Researcher: The target is a tyrosine-type recombinase/integrase from Actinomycetes: MVGHLLNAEATFSSATGDWHGDLRYRLLWSVLAETGMRLGEALALQHRDWMTGKASTATVKVTDRPHPHGLSAKTGRRTIHIGSRLDRLYGDYVWWLCDRGGDAAIDDWDSSYIFCNTRRGTMYAPLRPESAYAHLRSVKRRVHDLPKAMTPHWFRHTHASALLLSGIPLHVVSRRLGHQNIQTTIDTYGHVTEDAELEALANWRDVVAGWSNADGQ

The starting minibinder is: MEEEFRNEAYKLLIEMLRAKKIVRKLEKQGNPSASELLKEITYLIKHLKPLKKFDFEKSDKEEIIRAIKRLDKIKEEFKKLKKQLEELRKEQ

Modeller: Every structure and binding outcome here comes from computational prediction, not laboratory measurement.

Researcher: The first step is L17A/K20H. Binder Leu17 rests against target Asp103 and Trp109, and binder Lys20 hydrogen-bonds to the Asp103 backbone. Is the variant a stronger binder or a weaker one?

Modeller: A much weaker one, as predicted. No reliable bound arrangement emerges, so there are no new contacts to interpret. Losing leucine's bulk may matter, but the histidine could also contribute.

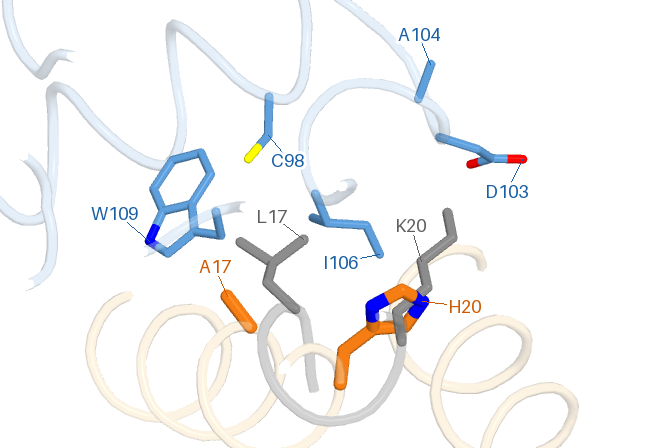
L17A/K20H near target Asp103 and Trp109, with old side chains gray, new ones orange and target residues blue. Dashes in these pictures mark polar contacts in a single prediction; some don't hold up in repeat predictions, and the text doesn't count them.

Researcher: Binder Ala9 and Ile45 only graze target Trp95 and Asp103, respectively. If I introduce A9G/I45Y, does binding go down?

Modeller: Yes, predicted binding drops. Both new residues skim target Trp95, and the tyrosine also brushes Cys98 and Asp103. Glycine may destabilize the binder's first helix, with little new packing to compensate.

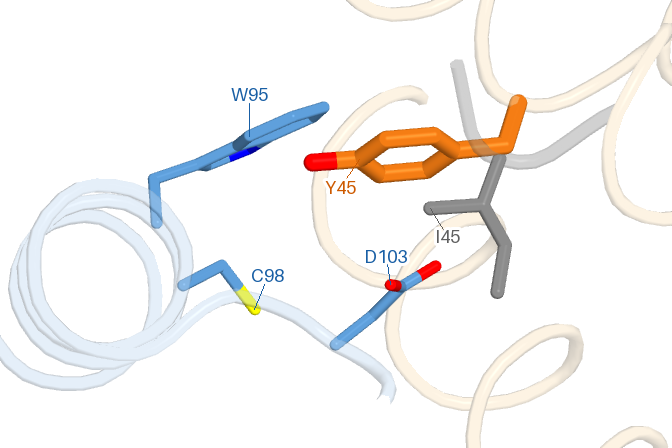
I45Y beside target Trp95, Cys98 and Asp103.

Researcher: Binder Asn7 hardly reaches target Gly53, and binder Thr42 has no lasting contact. Does N7Y/T42R impair binding?

Modeller: No, it improves predicted binding, and this becomes the working design. Tyr7 lies along the target loop at Thr52, Gly53 and Lys54, while Arg42 stays off the interface. The ring's broader coverage could help, though neither mutation is tested alone.

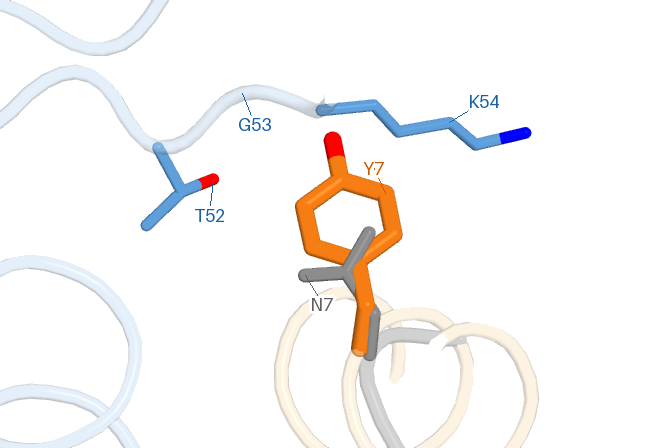
N7Y beside target Thr52, Gly53 and Lys54.

Researcher: Y7T/D55Q replaces that loop-covering ring and binder Asp55, which brushes target Ser14. Would it strengthen the grip?

Modeller: No, modelled binding stays roughly where it was, so neither mutation is kept. Thr7 loses steady contact, and Gln55 only skims target Phe12, Ser14 and Gly17. Binder Lys11 now meets target Thr52, perhaps compensating.

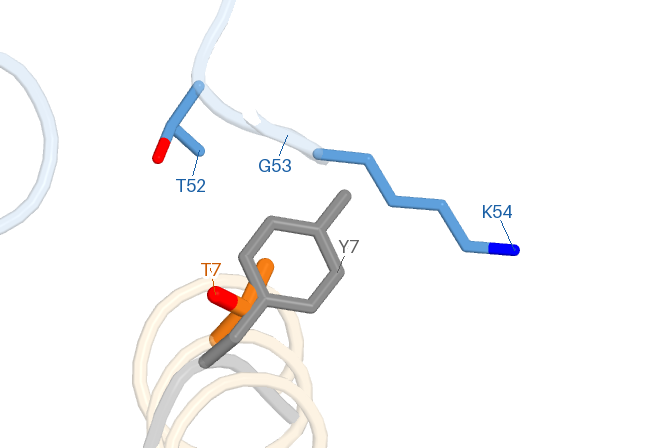
Y7T near target Thr52, Gly53 and Lys54.

Researcher: Y7L/E8D changes the same tyrosine and binder Glu8, which grazes target Lys54. Does the variant gain or lose affinity?

Modeller: Neither; predicted affinity is conserved, and the working design stands. Leu7 covers target Gly53 and Lys54, while Asp8 makes no stable contact. An aromatic ring seems optional here.

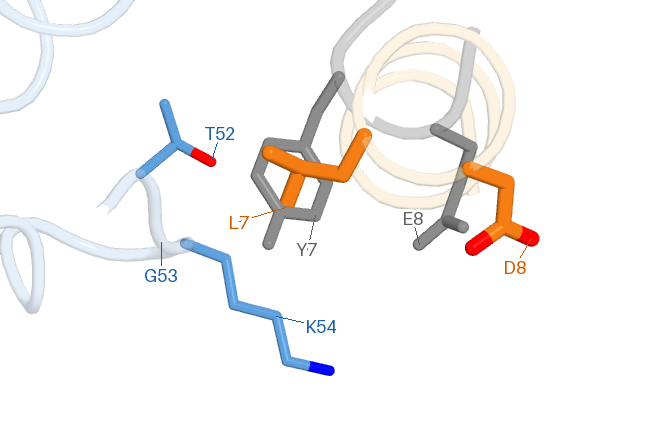
Y7L/E8D near target Thr52, Gly53 and Lys54.

Researcher: Binder Lys52 leans on target Trp95 and forms a salt bridge with Asp99; binder Lys58 hydrogen-bonds to the target's Ser14 backbone. Which better describes K52L/K58V, stronger or weaker?

Modeller: Far weaker in the prediction. Leu52 still meets Trp95 but cannot pair with an acid, and Val58 loses contact. Giving up both polar links probably accounts for the decline.

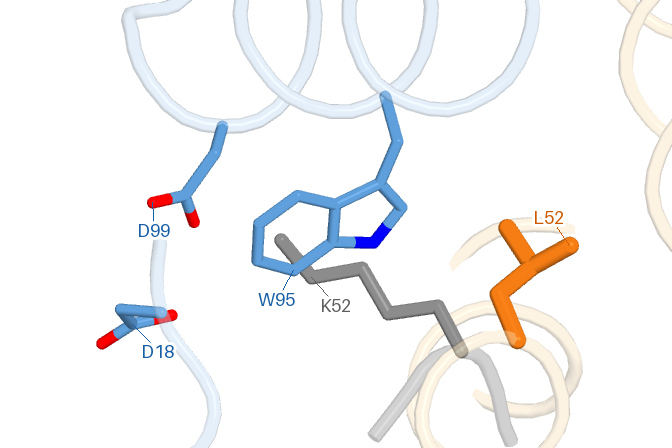
K52L with target Asp18, Trp95 and Asp99.

Researcher: Binder Tyr10 touches target Thr52, Gly91 and Trp95 and hydrogen-bonds to Asp87. Binder Lys49 touches Trp95 and pairs with target Asp103. So with Y10L/K49R, does binding go down?

Modeller: No, predicted binding rises sharply, and both mutations carry forward. Leu10 fits against target Thr52, Gly91 and Val94. Arg49 keeps Trp95, bridges target Asp99 and Asp103, and hydrogen-bonds to the Cys98 backbone. Leucine plausibly suits its largely nonpolar patch, while arginine's broad charged tip reaches several partners; their shares are unresolved.

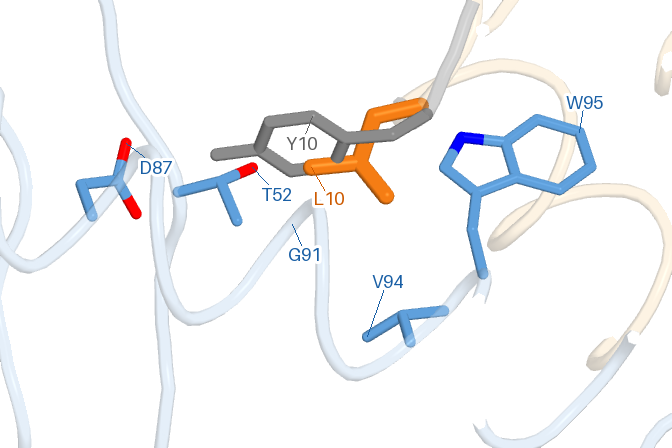
Y10L among target Thr52, Asp87, Gly91, Val94 and Trp95.

Researcher: Binder Ala9 still just brushes target Trp95, and binder Asp72, on the third helix, has no steady partner. Does A9L/D72N impair binding?

Modeller: No; computed binding is left intact. Leu9 sits more fully against Trp95, but the pair brings no net benefit and is not kept.

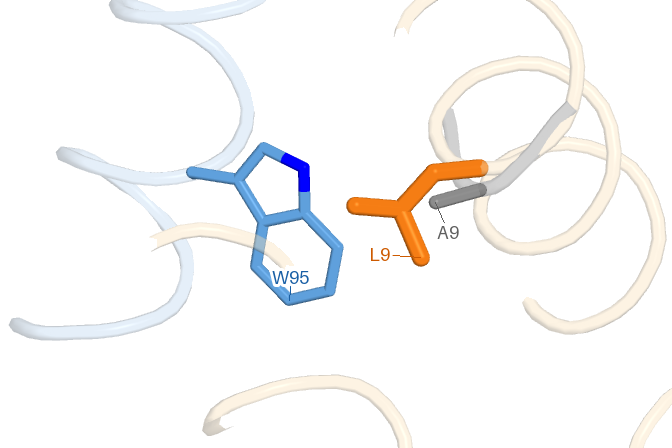
A9L beside target Trp95.

Researcher: Y7N/A9I changes that alanine and removes the binder's ring from target Thr52, Gly53 and Lys54. Would it tighten the grip?

Modeller: No, predicted binding is about level, so the working design stays. Asn7 contacts Gly53, and Ile9 meets target Trp95. Either the changes offset each other, or Tyr7 matters less than its arrival suggested.

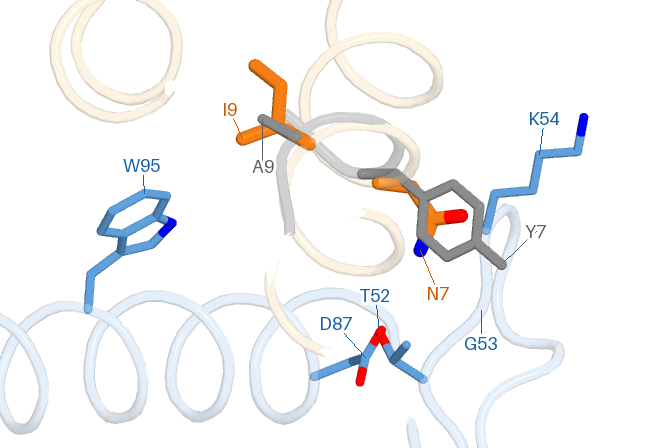
Y7N/A9I with target Thr52, Gly53, Lys54 and Trp95.

Researcher: R49N/K53S replaces the binder arginine engaging target Trp95, Cys98, Asp99 and Asp103, and the lysine paired with target Asp18. Is affinity gained or lost?

Modeller: The variant is predicted to lose affinity. Asn49 retains Trp95 and hydrogen-bonds to Asp99, while Ser53 bonds to the target's Gly17 backbone. Neutral hydrogen bonds appear to be poor substitutes for salt bridges on this acidic surface.

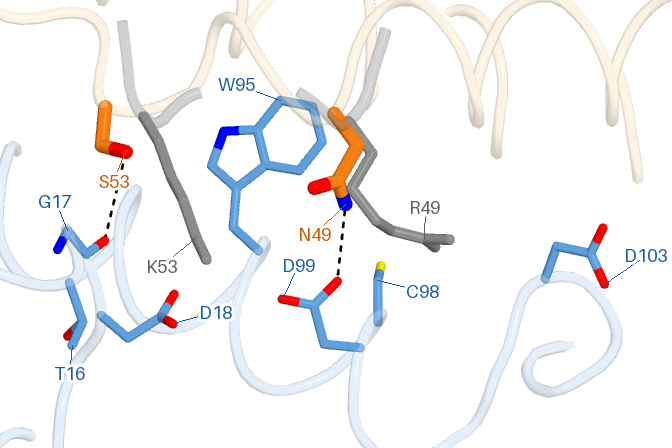
R49N/K53S with target Gly17, Asp18, Trp95, Asp99 and Asp103.

Researcher: Binder Lys21 lies against target Asp108 in a salt bridge, and binder Leu48 touches target Trp95. Does K21V/L48Y make a stronger binder or a weaker one?

Modeller: A far weaker one, by prediction. Val21 contacts target Ile106, Asp107 and Asp108 without pairing charges, and Tyr48 stays on Trp95. Binder Tyr7, Leu10 and Leu13 each lose some packing. The missing charge or the bulkier ring may unsettle the fit.

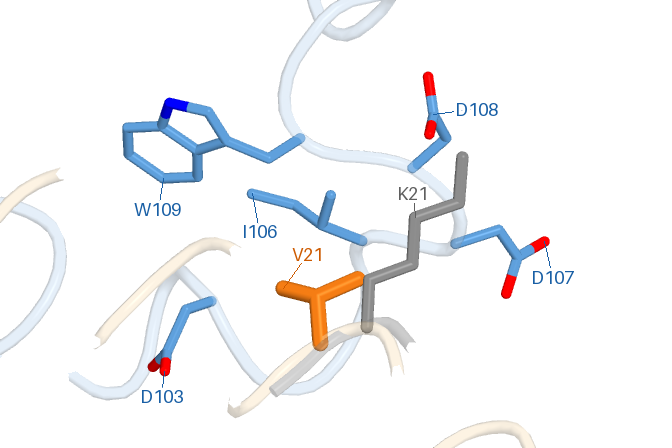
K21V near target Ile106, Asp107 and Asp108, with the old binder laid onto the new pose.

Researcher: Binder Arg6 presses against the like-charged target Arg88, and binder Leu13 against target Trp95 and Cys98. If I introduce R6W/L13R, does binding fall?

Modeller: No, modelled binding goes up, giving a new working design. Trp6 rests on target Arg88 and Gly91, presumably relieving repulsion. Arg13 preserves leucine's contacts and adds a salt bridge to target Asp103. Either improved charge match could drive the gain.

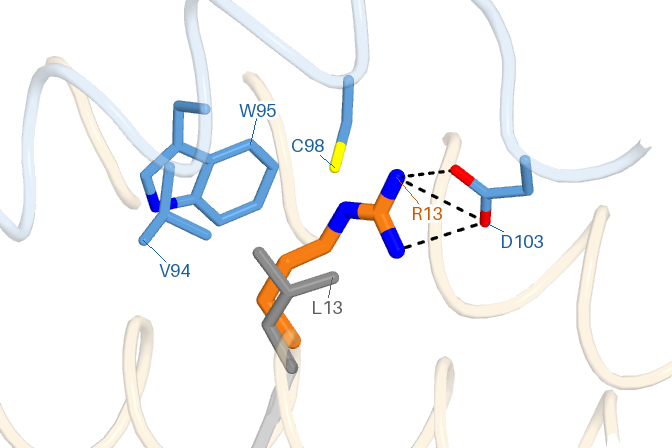
L13R among target Val94, Trp95, Cys98 and Asp103.

Researcher: Binder Arg24 hydrogen-bonds to the target backbone at Asp103 and Ile106. Binder Lys52 now pairs with target Asp92 while touching Trp95. Does R24K/K52Q impair binding?

Modeller: No; binding is expected to hold, though the pair is not adopted. Lys24 keeps those backbone bonds and adds target Ala104. Gln52 keeps Trp95 without the salt bridge, suggesting that this charge is dispensable here.

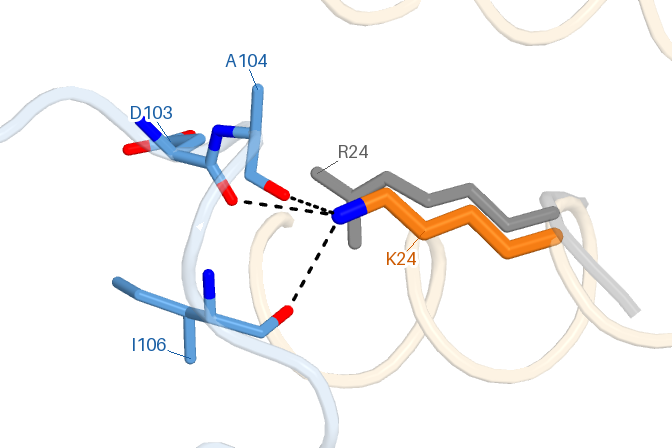
R24K beside target Asp103, Ala104 and Ile106.

Researcher: Binder Leu10 sits on target Thr52, Gly91 and Val94, and binder Lys21 pairs with target Asp108. Would L10T/K21Y strengthen the grip?

Modeller: No, it greatly weakens the predicted grip. Thr10 retains only Gly91, while Tyr21 lies against target Ile106 and Trp109. Reduced nonpolar packing and the lost salt bridge are both plausible causes.

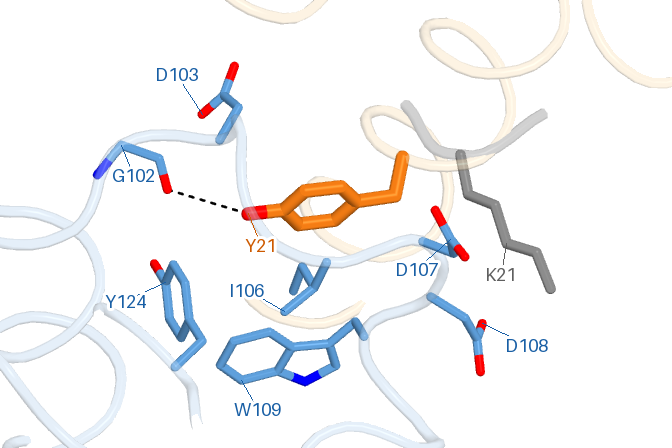
K21Y near target Ile106, Asp108 and Trp109.

Researcher: K21Q/R49S replaces that Asp108 partner and binder Arg49, currently touching target Trp95 and paired with Asp99. Explain whether affinity rises or falls.

Modeller: Computed affinity falls. Gln21 spreads along target Ile106 through Trp109 and makes backbone hydrogen bonds, while Ser49 scarcely reaches Trp95. The added contacts apparently cannot repay the lost charge pairing.

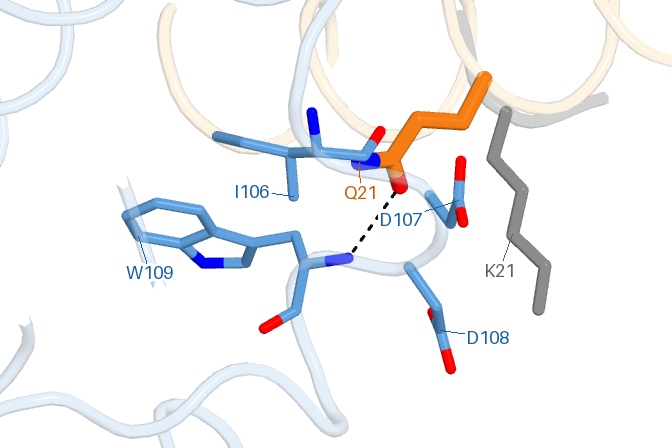
K21Q alongside target Ile106, Asp107, Asp108 and Trp109.

Researcher: Binder Glu3 touches target Lys54 and hydrogen-bonds to the Ala55 backbone. E3L/K21L replaces it and the lysine facing target Asp108. Is that binder stronger or weaker?

Modeller: Much weaker, as modelled. Leu3 meets target Arg88 instead, Leu21 meets target Ile106, and binder Arg13 loses its salt bridge. The original polar contacts may help position the first helix.

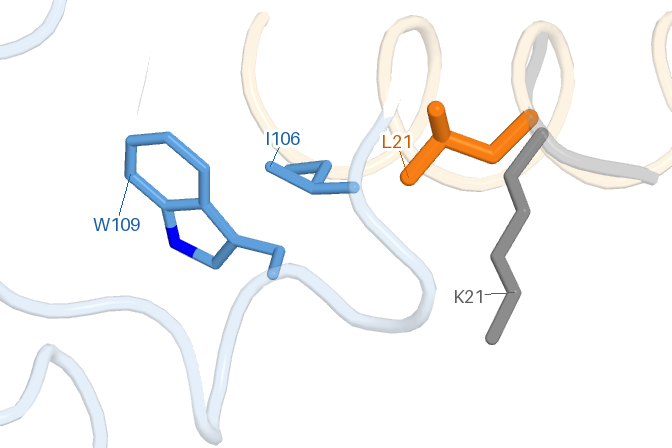
K21L near target Ile106 and Trp109, with the old binder laid onto the new pose.

Researcher: Binder Leu17 nestles among target Cys98, Asp103 and Trp109, and binder Lys53 pairs with target Asp18. If I make L17A/K53F, does binding go down?

Modeller: Yes, predicted binding drops steeply. Ala17 reaches only Trp109, and Phe53 trades the salt bridge for contact with target Phe12, Asp18 and Asp92. Both variants containing L17A fare badly, which suggests leucine's bulk matters, though neither isolates it.

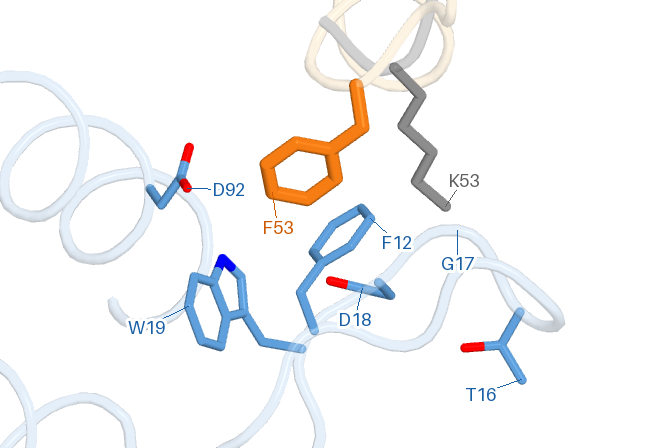
K53F near target Phe12, Asp18 and Asp92.

Researcher: L10M/R49Q changes the binder leucine on target Thr52, Gly91 and Val94, and the arginine on target Trp95 and Asp99. Does it impair binding?

Modeller: Yes, severely, according to the prediction. Met10 misses Val94, and Gln49 keeps Trp95 but offers Asp99 only a hydrogen bond. Binder Lys52 also loses its salt bridge. Poorer shape and charge matching may both contribute.

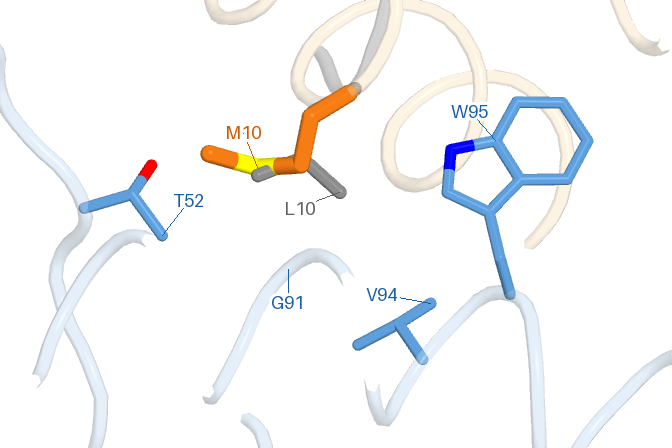
L10M among target Thr52, Gly91, Val94 and Trp95.

Researcher: Which design is best overall?

Modeller: The one carrying R6W/N7Y/Y10L/L13R/T42R/K49R, with a confidently modelled interface and far better predicted binding than the start: MEEEFWYEALKLRIEMLRAKKIVRKLEKQGNPSASELLKEIRYLIKHLRPLKKFDFEKSDKEEIIRAIKRLDKIKEEFKKLKKQLEELRKEQ

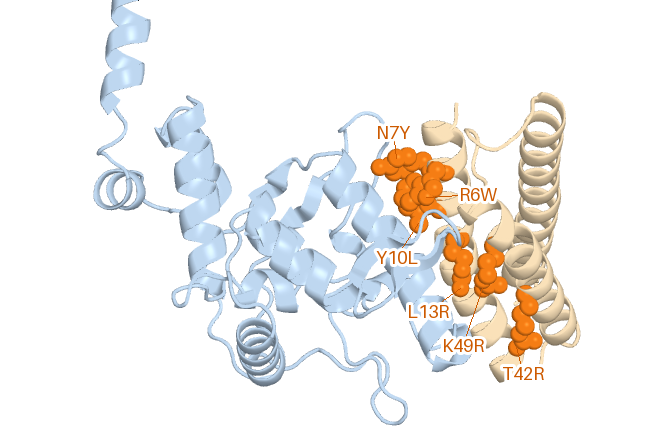
The final complex, with the target pale blue, the binder pale orange and side chains that differ from the start as orange spheres.

Researcher: What does this target want from a binder?

Modeller: The predictions favor nonpolar packing bordered by positive charges, although paired mutations leave individual roles inferred. On the binder's first helix, that means leucine at 10 against target Val94 and leucine at 17 against target Cys98 and Trp109. Trp6 offers an uncharged face to target Arg88, while Arg13 and Lys21 pair with target Asp103 and Asp108. On the second helix, Leu48 and Arg49 flank target Trp95, with Arg49 and Lys53 reaching target Asp99 and Asp18.

Binder position 7 appears tolerant, 9 accepts larger aliphatic residues, 24 accepts lysine and 52 accepts glutamine. The predictions argue against shrinking Leu17, swapping Leu10 for threonine or methionine, and neutralizing Lys21 or Arg49, even when the replacement touches more of the target.